# Designing a nanobody against a CopG family protein

A phenylalanine sits on a strand in the middle of this binding site, between neighbouring strands and an alanine-rich helix. It belongs to the target, a CopG family DNA-binding protein from Pseudomonadota.

Target sequence: MQYPVLIEDGSETTAFGVVFPDLPGCFSAGDTLGSALLAAREAAAAWIEAAVEAGTAIPAPSGPGDVRNLADGKGWTLHLIDLDRPDDGVR

Starting nanobody: QWQLVESGGGLVQAGGSLRLSCTASGFSISTFNVGWYRQTAGNEREWVAFISSDGNPYYADSVKGRFTISRDNAKNTVYLQMNSLKPEDTAVYYCAAANERELRFSWGQGTPVTVSS

This is the structural model for those sequences.
């Protein structure tokens, strides 16, 4: 199932930052886009595992249009990340 | 303006402990999610742990059971307690903070940790 993420691109002085609008508290970072996305999958897997153990529902992914509007004018770009969810049990 | 400053790094024997601190200035850590990353020479940074603004901790498999992340919002600081240290934990440790609602992201400058055998 695909979830939107917002990414602040790295520069000469900053790393890439990744946030999940639909997974409160989950974020990652990396020195390259590839490593930031790898870290994002690790962070999301840990977040989802904790939610399953707690018996809480995993939020459904937002539409890309709503997420893109959040990022508009702020220099963050939208990407889609494929995440493994047990049972796909929300919606 | 706003900065994250890591401290508490140093040299320690294998099996020992260190506590790292990540202190924010110029903004309140209370609404931010905070994570720790580490980097060895010639490699990209790898995720270690993060703690949500609500105080929920999450860990990479390689550190579960040995490391504990916590936050003290009154001191504007997040801690990483590292126990049972191994030589492979040797790295520069960086904290990072993100707020997904305000779309803010920041890295610290890093604190070196060396674990000798």
């Amino acid at each position: 199932m695909q979830y939107p993420v917002l990414i602040e691109d790295g520069s000469e002085t900053t790393a890439f930052g990744v946030v999940f609008p639909d997974l409160p508290g989950c974020f990652s970072a990396g020195d390259t886009l590839g490593s930031a996305l790898l870290a994002a999958r690790e962070a999301a897997a840990a977040w989802i595992e904790a939610a399953v153990e707690a018996g809480t529902a995993i939020p459904a992914p937002s539409g890309p249009g709503d997420v893109r509007n959040l990022a508009d004018g702020k220099g963050w770009t939208l990407h889609l990340i494929d995440l493994d969810r047990p049972d796909d049990g929300v919606r | 303006q706003w900065q994250l400053v890591e401290s508490g790094g140093g040299l320690v024997q294998a099996g020992g402990s260190l506590r790292l601190s990540c202190t924010a200035s110029g903004f309140s850590i209370s609404t931010f999610n905070v994570g720790w990353y580490r980097q060895t020479a010639g490699n990209e940074r790898e995720w270690v742990a993060f703690i949500s603004s609500d105080g929920n901790p999450y860990y990479a498999d390689s550190v579960k059971g040995r490391f504990t992340i916590s936050r003290d919002n009154a001191k504007n600081t997040v801690y990483l307690q590292m126990n049972s240290l191994k030589p492979e934990d040797t790295a520069v440790y960086y904290c990072a903070a993100a707020n997904e609602r305000e779309l803010r992201f920041s890295w610290g400058q890093g604190t070196p940790v060396t674990v000798s055998s």

Every structure here, and every gain, loss or tie, is a computational estimate rather than a measurement.

At the start, binder residues N33, F50, A98 and F105 surround that phenylalanine, target F27. Each design is built on the best so far, called the reference, and its replacements carry forward only if it becomes the new reference.

1. N33->L, Y58->V and R101->Y alter all three CDR loops. N33 lies against target G25 and F27, Y58 covers target A46, W47 and A50, and R101 grazes target L70. Predicted affinity stands far below that of the reference. No reliable pose emerges, so contacts cannot explain the drop, though valine would cover less of the helix than tyrosine.

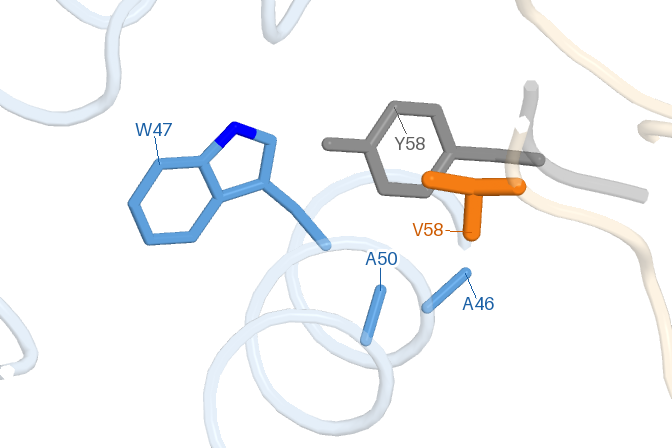
Y58->V beside target A46, W47 and A50, with the old side chain gray, the new one orange and target residues blue. Only one of the repeated predictions is pictured each time, with dashes for its possible hydrogen bonds; only those that persist from model to model count as bonds in the text.

2. N33->T in CDR1 and A98->F in CDR3 change two residues that touch target F27. The pair is predicted to weaken binding. T33 keeps the same partners, while F98 also reaches target V19 and W76. Binder E100 loses target V19 and other CDR3 contacts shift, suggesting that the ring crowds its neighbours.

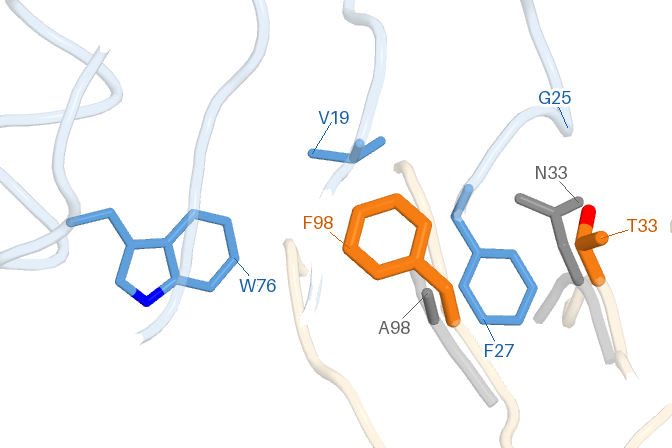
A98->F and N33->T with target V19, G25, F27 and W76.

3. N33->T, beside target G25 and F27, now comes with D54->E and N99->D, at positions without a lasting target contact. With these, the binder is expected to hold the target less tightly. The replaced positions gain no partners, and packing on target V19, A29 and A71 thins elsewhere, so the effect may be indirect.

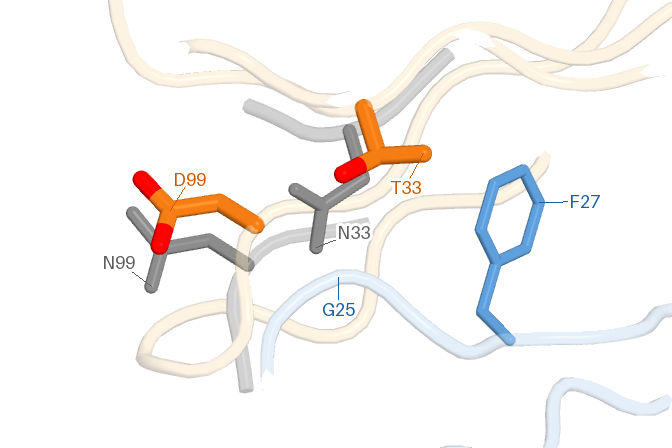
N33->T and N99->D with target G25 and F27.

4. N33->W puts a large ring at the position facing target F27, alongside L103->V and R104->V in CDR3. L103 nestles among target L6, L70, A71, K74 and W76, while R104 only brushes W76. Computed affinity falls far below the reference's. The pose is too uncertain to show which replacement is responsible.

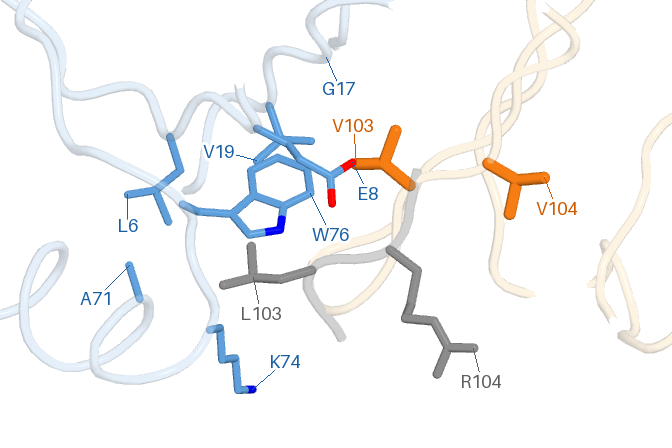
L103->V and R104->V, laid onto the earlier pose, near target L6, A71, K74 and W76.

5. G35->S adds a side chain where glycine skims target F27, and Y58->F removes a hydroxyl from the ring on the target helix. Together they weaken predicted binding. S35 meets F27 and F58 keeps its helix contacts, but binder E100 loses target V19 and its hydrogen bond to target G25. Even serine may disturb the fit around F27.

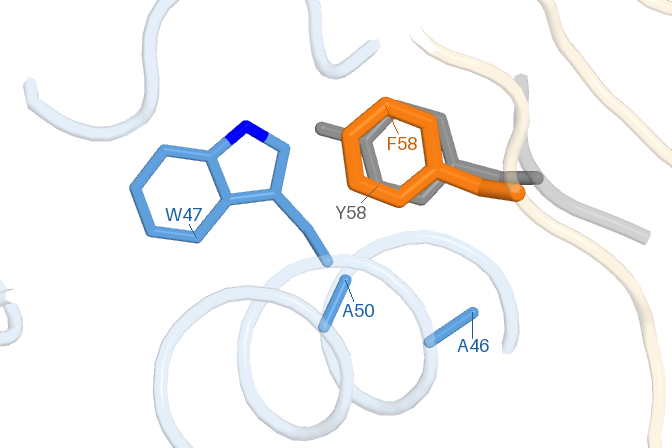
Y58->F against target A46, W47 and A50.

6. F50->Y, A98->V and L103->M span the site. F50 in CDR2 touches target G25, C26, F27, A43 and W47, A98 touches F27, and L103 lies between target L6 and W76. With these replacements, the binder is expected to grip more tightly, and this becomes the reference. Y50 hydrogen-bonds to the backbone of target A43, V98 adds target V19, and M103 lies across target E8, G17, V19 and W76. A new polar anchor and fuller packing on the strands could both contribute.

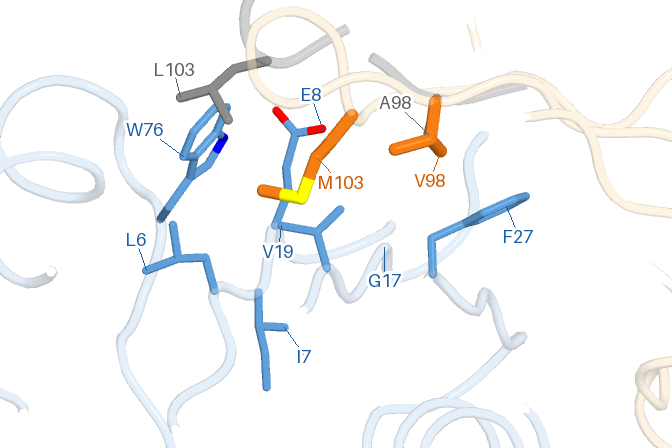
L103->M and A98->V near target E8, G17, V19, F27 and W76, with the old binder laid onto the new pose.

7. N56->R changes a CDR2 residue with no regular partner, and V98->L enlarges one resting on target V19 and F27. Predicted affinity stands about level with the reference, which stays. R56 bonds to the backbone of target P24 and L98 reaches target G17, but hydrogen bonds to target A15 and D31 disappear. The gains and losses may cancel.

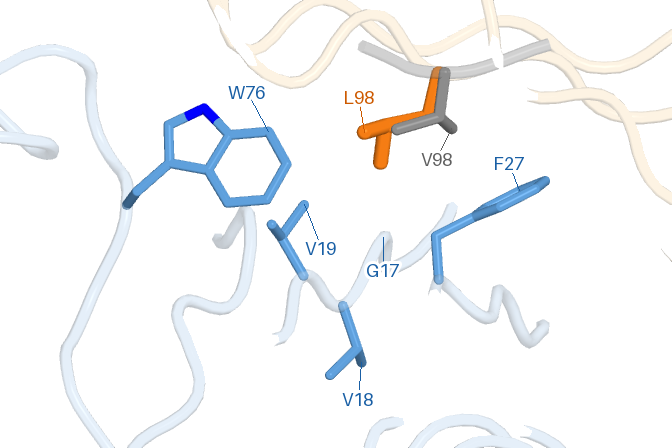
V98->L among target G17, V18, V19, F27 and W76.

8. N33->M and Y58->F change residues on target F27 and the helix, respectively, while R104->K changes one with no settled contact. The set has little effect on modelled binding and is not kept. M33 and F58 preserve their packing, and K104 forms a salt bridge with target E8. That may offset the loss of Y58's hydrogen bond to target W47.

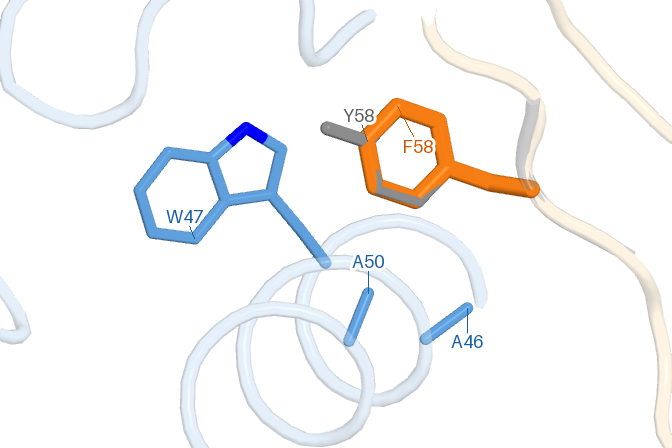
Y58->F beside target A46, W47 and A50.

9. T31->D changes a CDR1 residue without a steady partner, and F105->M replaces a CDR3 ring now resting on target A15 and A29. With both, the binder is predicted to bind more avidly, giving a new reference. Binder D31 finds no partner either. M105 keeps the backbone hydrogen bond with A15 and adds target G17 and F27, so its flexible chain may fit the strands better, although the replacements are not tested separately.

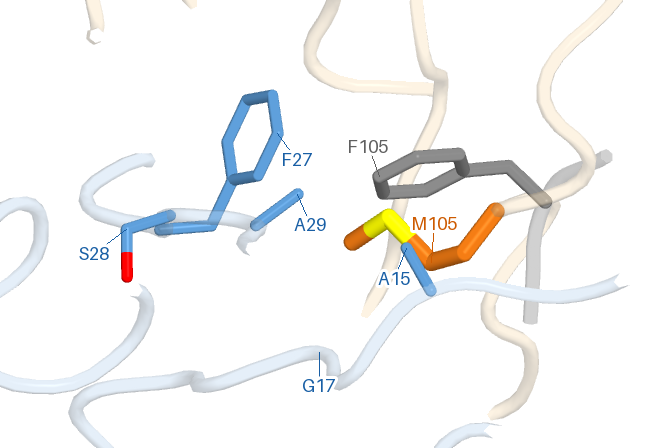
F105->M with target A15, G17, F27, S28 and A29.

10. N33->T, next to target G25 and F27, is paired with S106->N, where serine grazes target T13 and T14. Computed affinity lands far below the reference's. T33 gains a hydrogen bond to the G25 backbone and N106 leans on T14, while framework E44 loses its bond to target T32. These modest changes do not explain so large a drop.

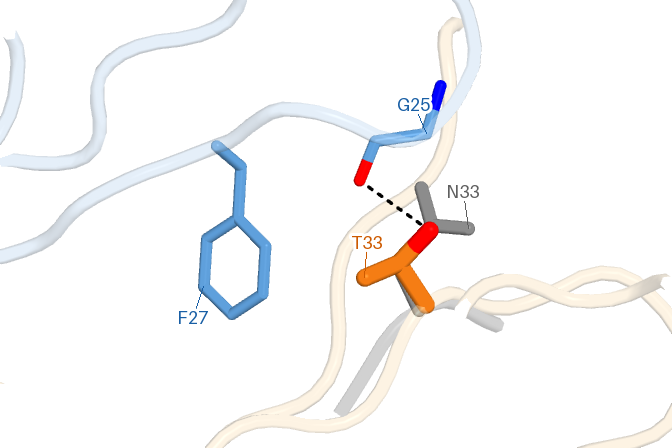
N33->T beside target G25 and F27.

11. Y50->V, E102->I and M105->P come together. Y50 bridges target F27 and A43, E102 brushes target W76, and M105 pairs backbones with target A15. The replacements greatly weaken predicted binding. V50 retains only F27, I102 has no stable partner, and P105 scarcely reaches A15. Valine is probably too short for the bridge, and proline, rigid and lacking an amide hydrogen, is poorly suited to backbone pairing.

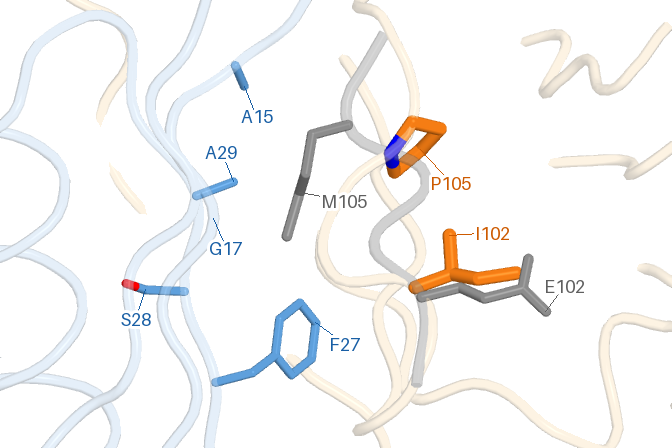
M105->P and E102->I with target A15, G17, F27 and A29.

12. V34->M, N56->R and M105->L alter one residue in each CDR. V34 skims target F27, N56 has no regular partner, and M105 covers target A15, G17, F27 and A29. With these, the binder is expected to hold on more strongly, and all three enter the reference. M34 and R56 add no steady contact, L105 keeps A15, its backbone bond and A29, and framework E44 gains packing on target T32. The contacts offer no clear cause for the gain.

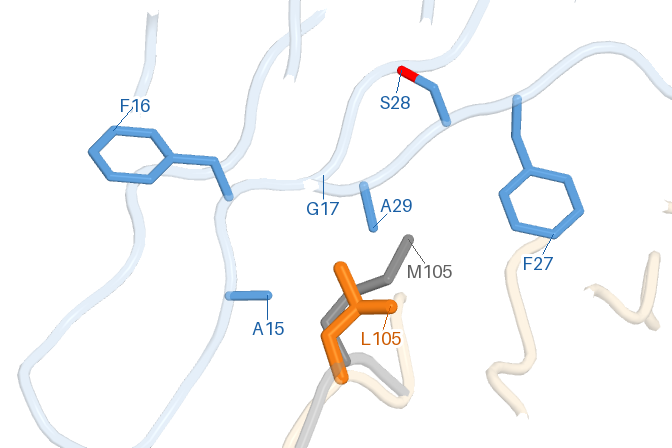
M105->L near target A15, G17, F27 and A29.

13. G35->Y and A96->W put rings at two positions that just reach target F27, while R101->M replaces a residue lying on target K74. Predicted affinity stands far below that of the reference. There is no dependable pose to inspect, but the rings plausibly take up room that F27 needs.

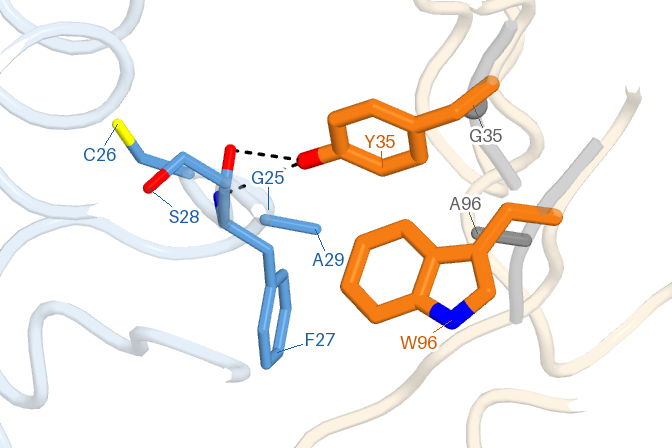
G35->Y and A96->W along target G25 through A29.

14. Y50->F and M103->L restore two starting residues. Y50 bonds to target A43, and M103 spans target E8, G17, V19 and W76. The reversal sharply weakens modelled binding. The pose shifts, F50 cannot make the A43 bond, L103 turns toward target L6, L70 and K74, and framework R45 loses its backbone bond to target D31. This suggests that Y50, M103 or both help seat the whole binder.

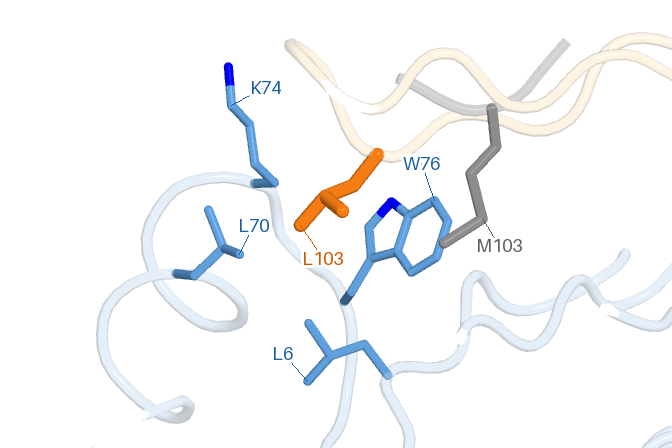
M103->L near target L6, L70, K74 and W76, with the old binder laid onto the new pose.

15. Y59->A trims a CDR2 residue that grazes target A46, and L105->I reshapes the one on target A15 and A29. With this pair, the binder is predicted to bind far less avidly. A59 still grazes A46, but I105 touches only target G17 and loses the A15 backbone bond. Branching close to the backbone may hinder that pairing, though losing Y59 could also unsettle the nanobody.

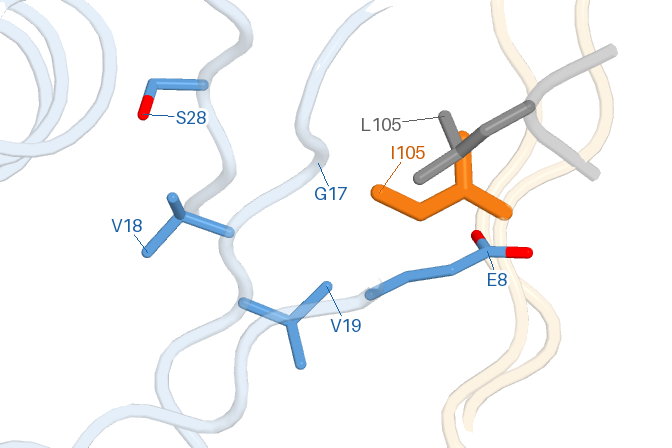
L105->I near target E8, G17, V18, V19 and S28, with the old binder laid onto the new pose.

16. Y50->H and Y58->F replace the tyrosines that hydrogen-bond to target A43 and W47. Computed affinity stands below the reference's. F58 keeps its packing without the bond. H50 packs against target F27 and bonds to its backbone but gives up G25, C26 and A43, so looser attachment to the helix is a likely cause.

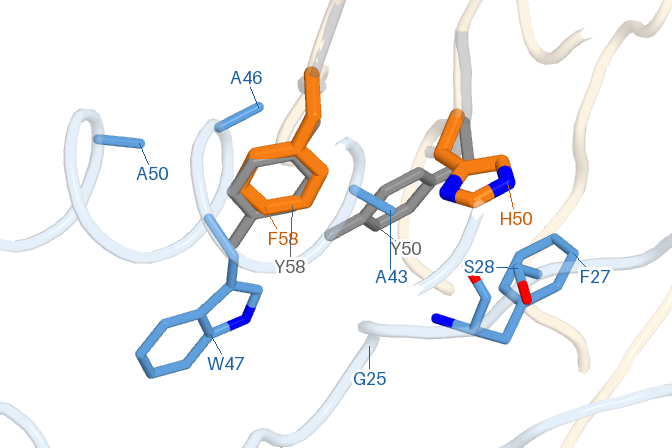
Y50->H and Y58->F with target F27, A43, A46, W47 and A50.

The best overall is design 12, whose predicted binding is far better than the starting nanobody's. It carries T31->D, V34->M, F50->Y, N56->R, A98->V, L103->M and F105->L.

Final sequence: QWQLVESGGGLVQAGGSLRLSCTASGFSISDFNMGWYRQTAGNEREWVAYISSDGRPYYADSVKGRFTISRDNAKNTVYLQMNSLKPEDTAVYYCAAVNEREMRLSWGQGTPVTVSS

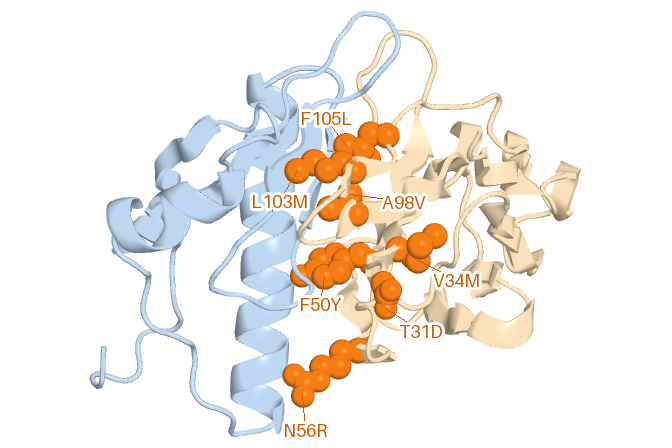
The final complex, with the target pale blue, the binder pale orange and side chains that differ from the start as orange spheres.

The predictions favor a binder that surrounds target F27 without crowding it. In CDR2, that means tyrosine at 50, linking F27 to the A43 backbone, and an aromatic ring at 58 on the helix. In CDR3, they favor medium-sized hydrophobic residues: valine or leucine at 98, methionine at 103, and leucine or methionine at 105, with its backbone paired to target A15. Framework Y37, E44, R45, W47, K64 and W107 complete the interface, including salt bridges to target D31, E49 and E53.

The predictions disfavor rings at binder positions 35, 96 and 98, smaller residues at 50, and proline or isoleucine at 105. Every design with threonine at 33 also loses ground, making asparagine the safer choice. Because replacements always come in groups, each of these single-position preferences remains an inference.